# Refining a Three-Helix Binder Against Acyl Carrier Protein

The target is an acyl carrier protein from Bacillota; the chain used may be one domain of it.

Target sequence: MVLNKVIYLLAEILGVDNEDINEKTEFTEEYGISSIDVAKLIIAVEEEFNIVIHDDKAAFFRSVGDMVDYIRDYYI

Starting binder sequence: NEENLSEEEEDRELLEKLKRAFKITLYIEYRRLVEAGDENPEEDFKEIAKEVRKLFVDFLKEHGLEHFIEEFEDYMEEVVEEVIEFFRKQQ

The structures and binding outcomes below were all computed by models, not measured, and none should be read as an experimental finding.

## Helix 1 facing D55 and S35

The first variant paired Y27R with E29T, both in helix 1 of the binder. Our model suggested that the pair strongly hindered recognition of the target. Y27 had packed against the target's D55, D56 and A59, whereas R27 made only slight contact with D55 and A59. The binder's E29 had packed on the target's S35 and hydrogen-bonded to it, despite lying near the target's own E29, a like charge. T29 kept only the hydrogen bond. The lost packing probably cost more than the eased repulsion returned, though the two substitutions were not separated. The starting design remained the running best.

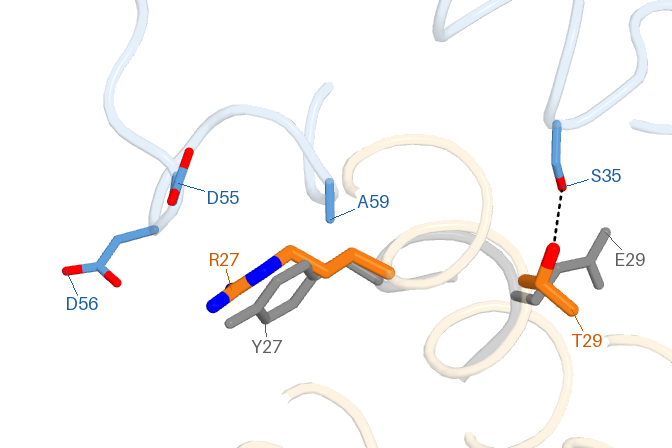
Y27R and E29T near the target's S35, D55, D56 and A59, with the old side chains in gray, the new ones in orange and the target's residues in blue. These views use one predicted model apiece and draw its polar contacts as dashes; the text follows the consensus of the predictions, so the two can differ.

The next variant carried E29D and R32I, again in helix 1. In comparison to the running best, the binder with both substitutions showed essentially no change in predicted affinity. D29 kept the hydrogen bond to the target's S35 but not the packing. R32 had formed a salt bridge with the target's E29, hydrogen-bonded to the backbone of F27 and I33, and packed on S35; I32 made no lasting contact. So much lost contact would suggest a penalty, and the contacts do not explain why none was predicted. The running best was unchanged.

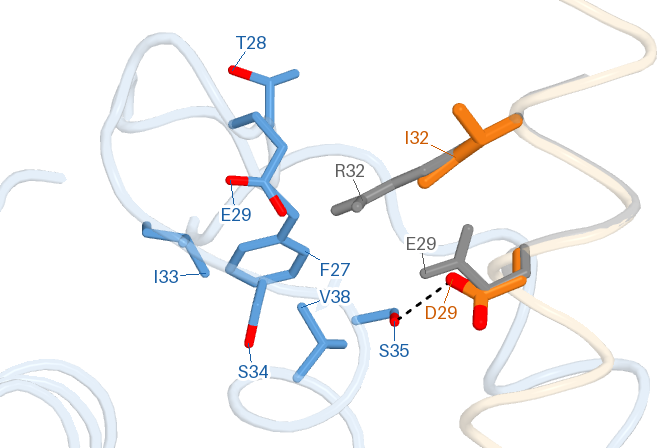
E29D and R32I near the target's F27, E29, I33 and S35.

A further variant joined K23R in helix 1 to F56L in helix 2. With K23R and F56L, the binder was predicted to hold the target less firmly. R23 preserved what K23 had done, packing on the target's D55 and forming a salt bridge with it. F56, however, had packed on the target's I36, and L56 found no stable partner there; T25 of the binder also lost its packing on I36. The smaller, non-aromatic leucine may have filled this spot less well, although the pair was tested only together. Neither substitution was carried forward.

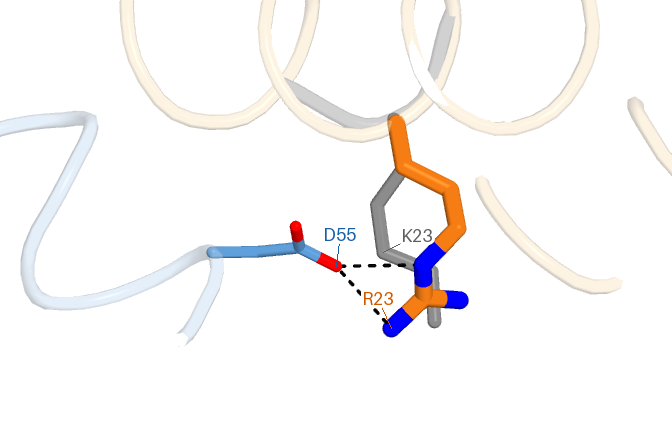
K23R beside the target's D55.

## The polar contacts with S35 and R62

Two helix 1 positions changed next, through R32K and E35D. Here R32K and E35D together raised predicted binding. K32 gave up the salt bridge and backbone hydrogen bonds of R32 and kept a single hydrogen bond, to the target's S35. D35 maintained the salt bridge that E35 had made with the target's R62. Nearby, the binder's R20 gained packing on D55 and R31 gained packing on R62, while I24 lost A58. Keeping a negative charge opposite R62 may explain why E35D was tolerated, but the contacts do not account clearly for the gain, nor show which substitution produced it. Both were carried forward, making K32 and D35 part of the running best.

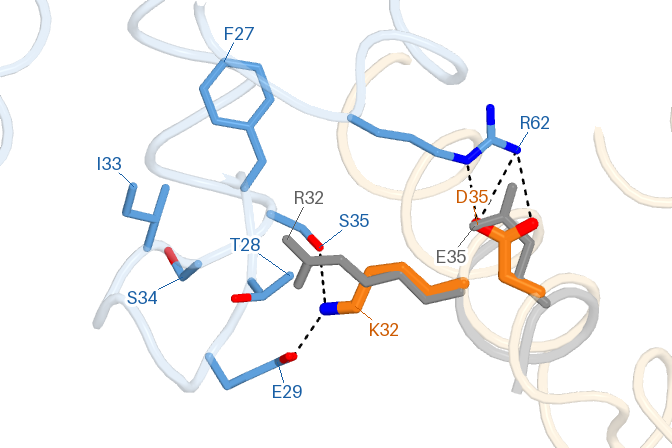
R32K and E35D near the target's F27, E29, S35 and R62.

Y27R then returned, this time with L55P in helix 2. A quick pass on Y27R and L55P: the pair seemed binding-neutral in the prediction. R27 packed on the target's D55 and hydrogen-bonded to its backbone, but gave up the contacts Y27 had made with D56 and A59. L55 had made only slight contact with the target's I36, and P55 packed on it. I24 exchanged D55 for A58, and R20 lost its packing on D55. The new contacts at positions 27 and 55 may have offset what the tyrosine lost. The running best stayed in place.

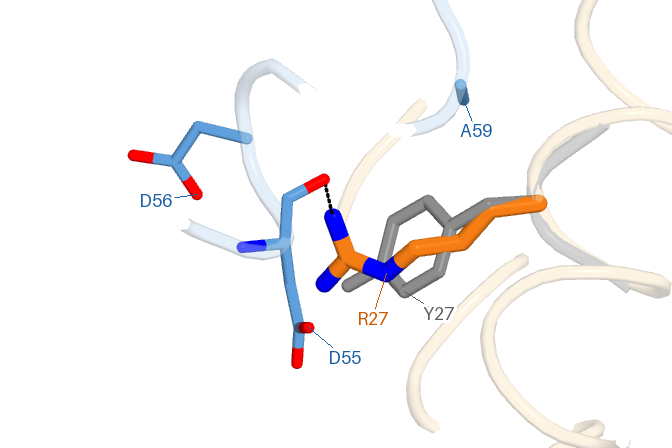
Y27R near the target's D55, D56 and A59.

## The A39, I42 and I43 surface and its acidic rim

The following variant combined R20Q, I24K and D35G in helix 1 with F56L in helix 2. With all four in place, the binder was predicted to underperform the running best by a wide margin. R20 had formed salt bridges with the target's E46 and D55, hydrogen-bonded to the backbone of I53, and packed on I43 and D55. Q20 held none of these steadily. K24 lost the packing of I24 on A39 but gained a salt bridge with D55 and a hydrogen bond to the backbone of I53. G35 lost the salt bridge with R62, L56 made only slight contact with I36, and the whole binder shifted on the target. Uncharged glutamine cannot replace arginine's salt bridges, a likely part of the loss, but four changes came at once. None was retained.

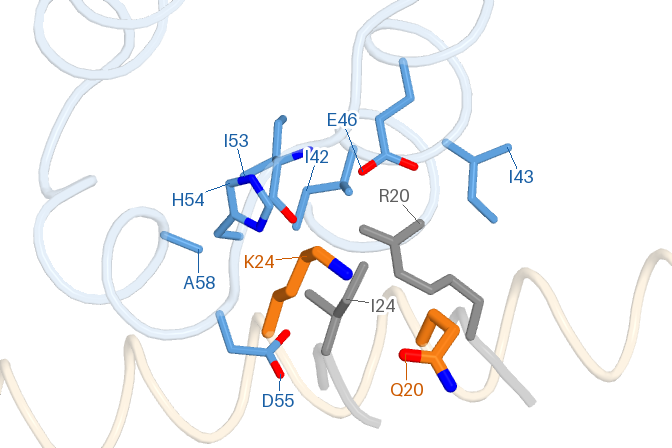
R20Q and I24K near the target's I43, E46, I53 and D55.

I24K was tried again, now with F86R in helix 3. Our model suggested that I24K and F86R together hindered recognition of the target. K24 packed on the target's A39, I42 and I43, formed salt bridges with E46 and D55, and hydrogen-bonded to the backbone of I53. Meanwhile R20 lost its salt bridge with D55 and its hydrogen bond to I53. R86 made a salt bridge with the target's D56 where F86 had packed on D56 and F60. The new lysine may therefore have competed with R20 for partners rather than adding to them. The running best was kept.

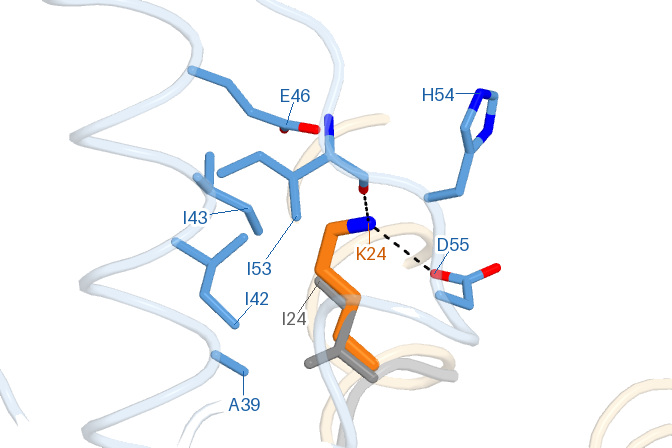
I24K near the target's A39, I42, I43, E46 and D55.

Another variant brought together R20M, Y27L and E29R in helix 1 and F87L in helix 3. In comparison to the running best, the binder carrying these four showed a large predicted loss of affinity. The model could not place it reliably on the target, so its new contacts cannot be described. At stake were the salt bridges of R20 with the target's E46 and D55, the packing of Y27 on D55, D56 and A59, the contacts of E29 with S35, and the packing of F87 on F60. Methionine carries no charge to replace that of R20, one plausible contributor among four. All were set aside.

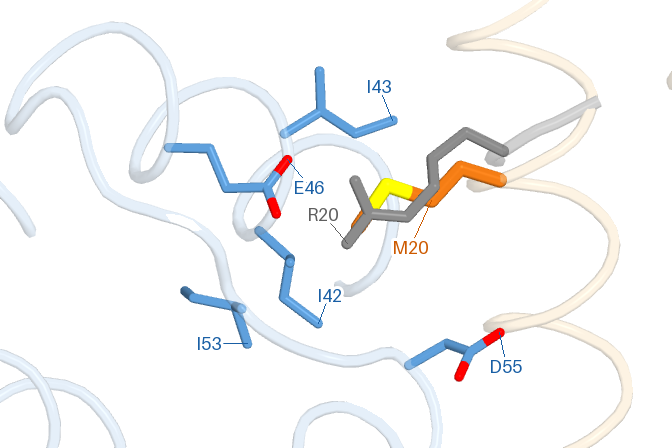
R20M near the target's I43, E46, I53 and D55.

Position 24 changed once more through I24N, alongside F56V in helix 2. With I24N and F56V, the binder was predicted to hold the target far less firmly. N24 still packed on the target's A39 and I42 but lost D55, and V56 had no durable contact with I36. R20 also lost packing on D55, and I28 lost A59. Both substitutions reduced hydrophobic bulk against a largely hydrophobic surface, which may explain the drop, though not how it divides between them. The running best did not change.

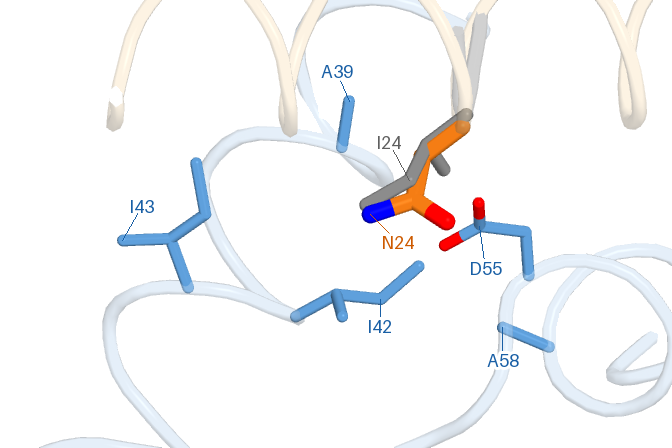
I24N near the target's A39, I42, I43 and D55.

## Helix 2 at I36, with helix 1 alongside

K32R, which restored the starting residue in helix 1, was joined to F56K in helix 2. Here K32R and F56K together sharply lowered predicted binding. R32 regained the salt bridge with the target's E29, the hydrogen bond to the backbone of F27 and the packing on S35. K56 made only slight contact with I36, where F56 had packed. A charged lysine is a poor match for isoleucine, so position 56 is the likelier source of the loss, but the pair does not prove it. K32 and F56 stayed.

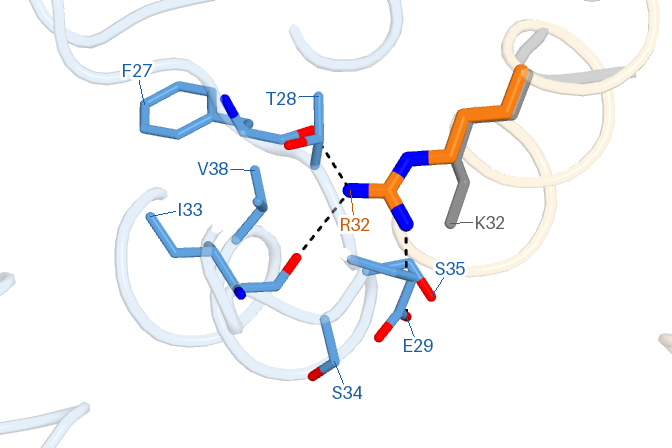
K32R near the target's F27, E29, I33 and S35.

R20I in helix 1 and F56I in helix 2 came next. A quick pass on R20I and F56I: together they seemed to hurt binding in the prediction. I20 kept the packing on the target's I43 but lost the salt bridges with E46 and D55 and the hydrogen bond to the backbone of I53. I56 lost the packing on I36. Isoleucine offers the hydrophobic part of what R20 did but none of the charge, which may account for some of the loss. Neither was adopted.

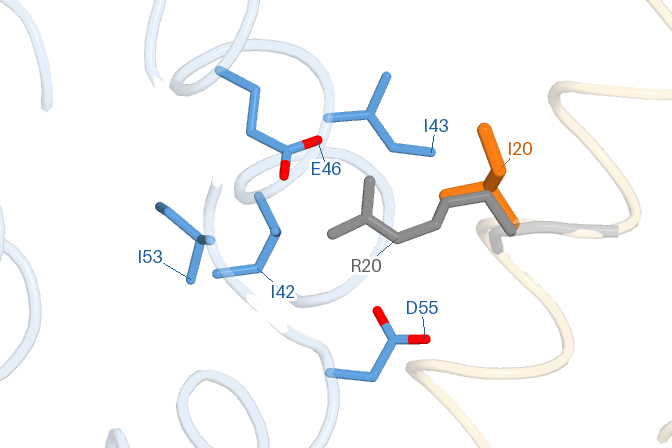
R20I near the target's I43, E46, I53 and D55.

## The hydrophobic stripe of helix 1

The next variant held I24V, Y27L and R31H in helix 1 and F86V in helix 3. With these four in place, the binder was predicted to underperform the running best. V24 packed on the target's A39 and A58 but lost I42 and D55, and L27 kept only D55. H31 preserved the hydrogen bond to the backbone of A59 and the packing on F60, but no longer packed on R62. V86 lost the packing on D56 and F60, and F87 lost F60 as well. Reduced side-chain bulk at several positions is a reasonable explanation, without singling one out. The running best stood.

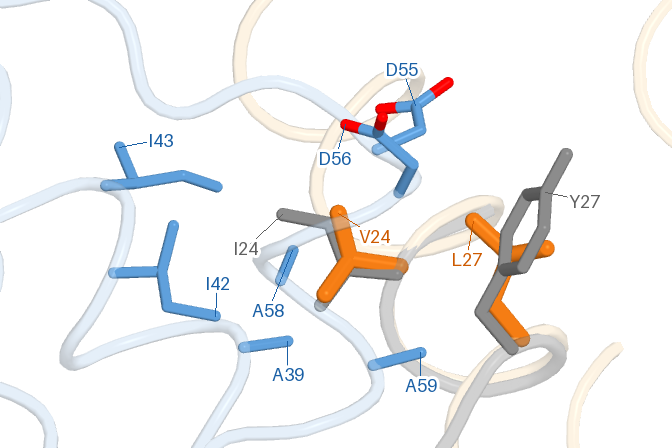
I24V and Y27L near the target's A39, I42, D55, D56 and A59.

I24L, Y27L and I28L in helix 1 were then combined with E85A in helix 3. Our model suggested that the four together enhanced recognition of the target. L24 kept A39 and I42 and added I43, while losing D55. L27 packed on D55 and A59 but not D56, and L28 kept S35, V38 and A59. Position 85 touched nothing before or after. R31 gained a hydrogen bond to the backbone of F61. Leucines that kept hydrophobic bulk against this surface may have helped, but no single substitution can take the credit. All four joined K32 and D35 in the running best.

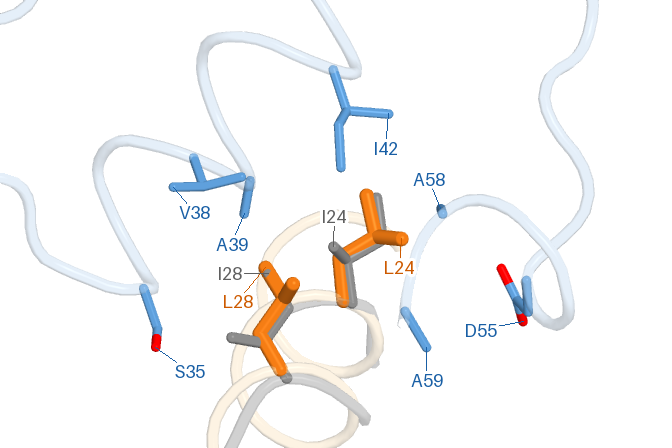
I24L and I28L near the target's V38, A39, I42 and A59.

R20K, K23E and L28V in helix 1 were tested with F87Q in helix 3. In comparison to the running best, the binder carrying them showed a large predicted loss of affinity. K20 kept the packing on the target's I43 and the salt bridge with E46, but lost the salt bridge with D55 and the hydrogen bond to I53. E23 replaced a salt bridge with D55 by a like charge beside it. V28 lost A59, and Q87 lost F60. Repulsion between E23 and D55 probably contributed, among other losses. None was carried forward.

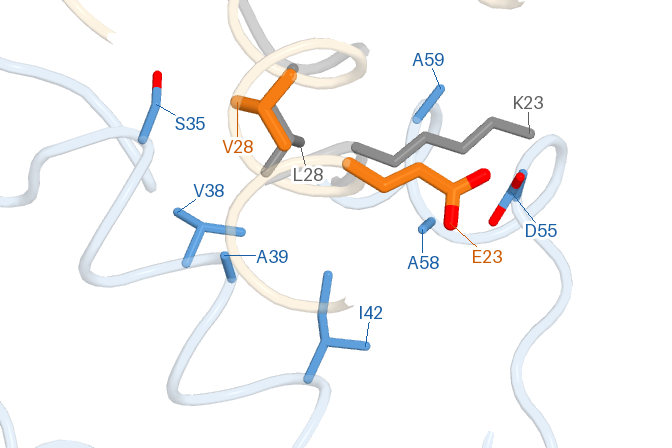
K23E and L28V near the target's S35, V38, D55 and A59.

## Helix 1 and helix 3 beyond the stripe

L26A in helix 1 was grouped with D74E, E78K and K89A in helix 3. With these four, the binder was predicted to hold the target about as firmly as before. None of the positions made steady contact with the target in either version. Changes in size and charge there probably had little to act on. The running best was left as it was.

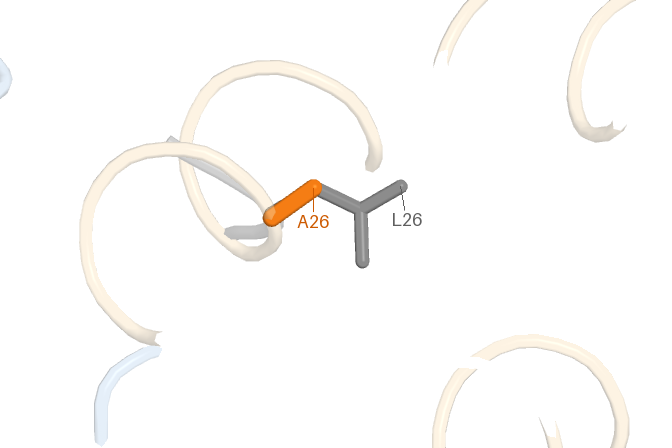
L26A, with no target residue close enough to be drawn.

## Positions 28 and 31 near A59 and R62

The next variant carried L28F and R31E, both in helix 1. Here L28F and R31E together lowered predicted binding. F28 packed on the target's V38, I42, A58 and A59 but lost S35. E31 turned a like-charge approach to R62 into a salt bridge, yet lost the hydrogen bonds of R31 to the backbone of A59 and F61. Around them, L24 lost I43, L27 lost A59 and F87 lost F60. The missing backbone hydrogen bonds may have outweighed the better charge match. L28 and R31 remained.

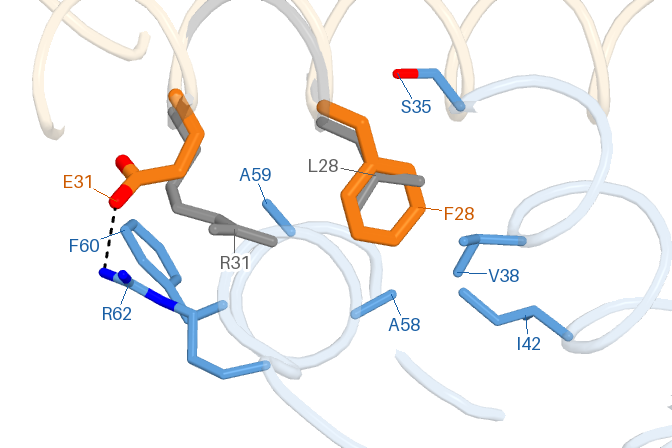
L28F and R31E near the target's V38, I42, A59, F60 and R62.

L28F reappeared with L24G and D35Y in helix 1 and F86Y in helix 3. A quick pass on these four: together they seemed to hurt binding badly in the prediction. G24 made only slight contact with the target's D55 and A59, losing A39, I42 and I43. F28 packed on A59 and F61, Y35 lost the salt bridge with R62, and Y86 lost D56 and F60. The binder shifted, and R20 lost its salt bridge with D55. Glycine has no side chain to cover the hydrophobic surface, a likely but unisolated factor. The running best persisted.

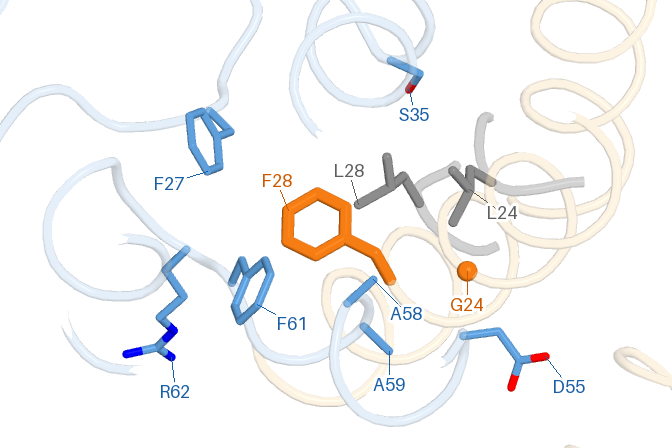
L24G and L28F near the target's D55, A58, A59 and F61.

Another variant placed K17R, A21G, L28F and K32Y together in helix 1. With all four in place, the binder was predicted to underperform the running best. R17 kept the salt bridge with the target's E47, and G21 kept A21's slight contact with A39 and I43. F28 packed on S35, V38, I42, A58 and A59, more than L28 had reached. Y32 packed on S35 and hydrogen-bonded to the backbone of F27, but lost the hydrogen bond to S35. L55 and F59 gained I36, and Q90 gained F60. With contacts mostly kept or added, they do not explain the loss. The substitutions were not kept.

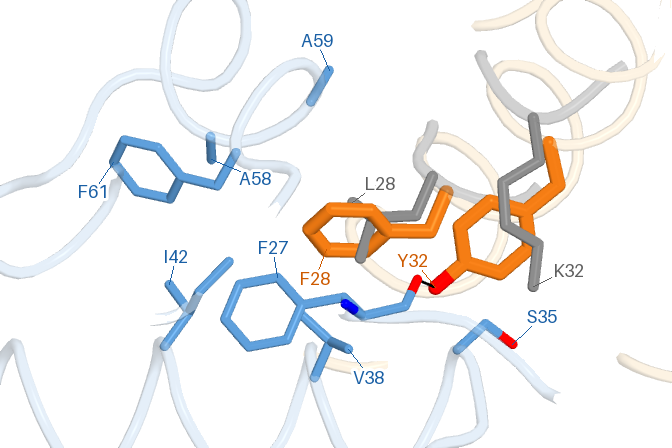
L28F and K32Y near the target's F27, S35, V38, I42 and A59.

## The best design overall

The overall best was the binder carrying R32K, E35D, I24L, Y27L, I28L and E85A, predicted to bind better than the starting design.

Best binder sequence: NEENLSEEEEDRELLEKLKRAFKLTLLLEYRKLVDAGDENPEEDFKEIAKEVRKLFVDFLKEHGLEHFIEEFEDYMEEVVEEVIAFFRKQQ

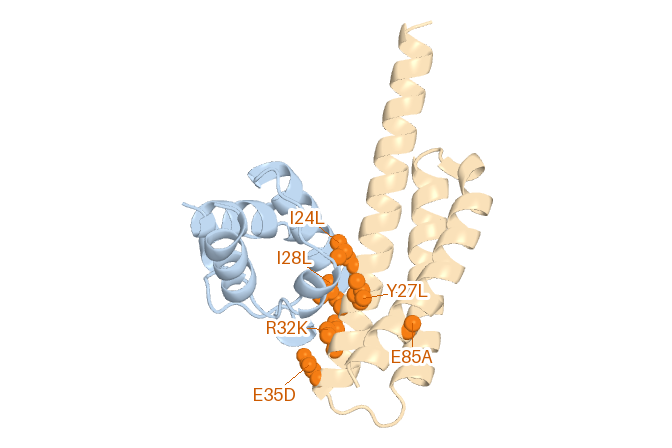
The whole complex, with the target in pale blue, the binder in pale orange and the side chains that differ from the start shown as orange spheres.

## What this target wants from a binder

The predictions favor a helix 1 that sets a hydrophobic stripe between charged contacts. At position 24, facing the target's A39, I42 and I43, they favor leucine or isoleucine; valine, asparagine, glycine and lysine all appeared in weaker variants. Leucine also suited position 28 in the best design, while valine and phenylalanine accompanied losses. Position 27 was more permissive: leucine belongs to the best design, though it also appeared in weaker ones, and arginine's result depended on its companions.

Around the stripe, charge should complement the target. Arginine at position 20 can reach both E46 and D55, and every replacement tried came with a predicted loss. Positive charge suits positions 17 and 23, facing E47 and D55, and a glutamate at 23 is best avoided. An acidic residue at 35 pairs with R62. Arginine at 31 is worth keeping for its backbone hydrogen bonds, despite its closeness to R62. Position 32 tolerated more variety, with lysine in the best design.

On the other helices, the predictions favor phenylalanine at 56 against I36, and at 86 and 87 against F60. Every substitution there came with a loss. Most of these lessons rest on substitutions made together, so they are best treated as well-supported guesses about each position, not as isolated effects.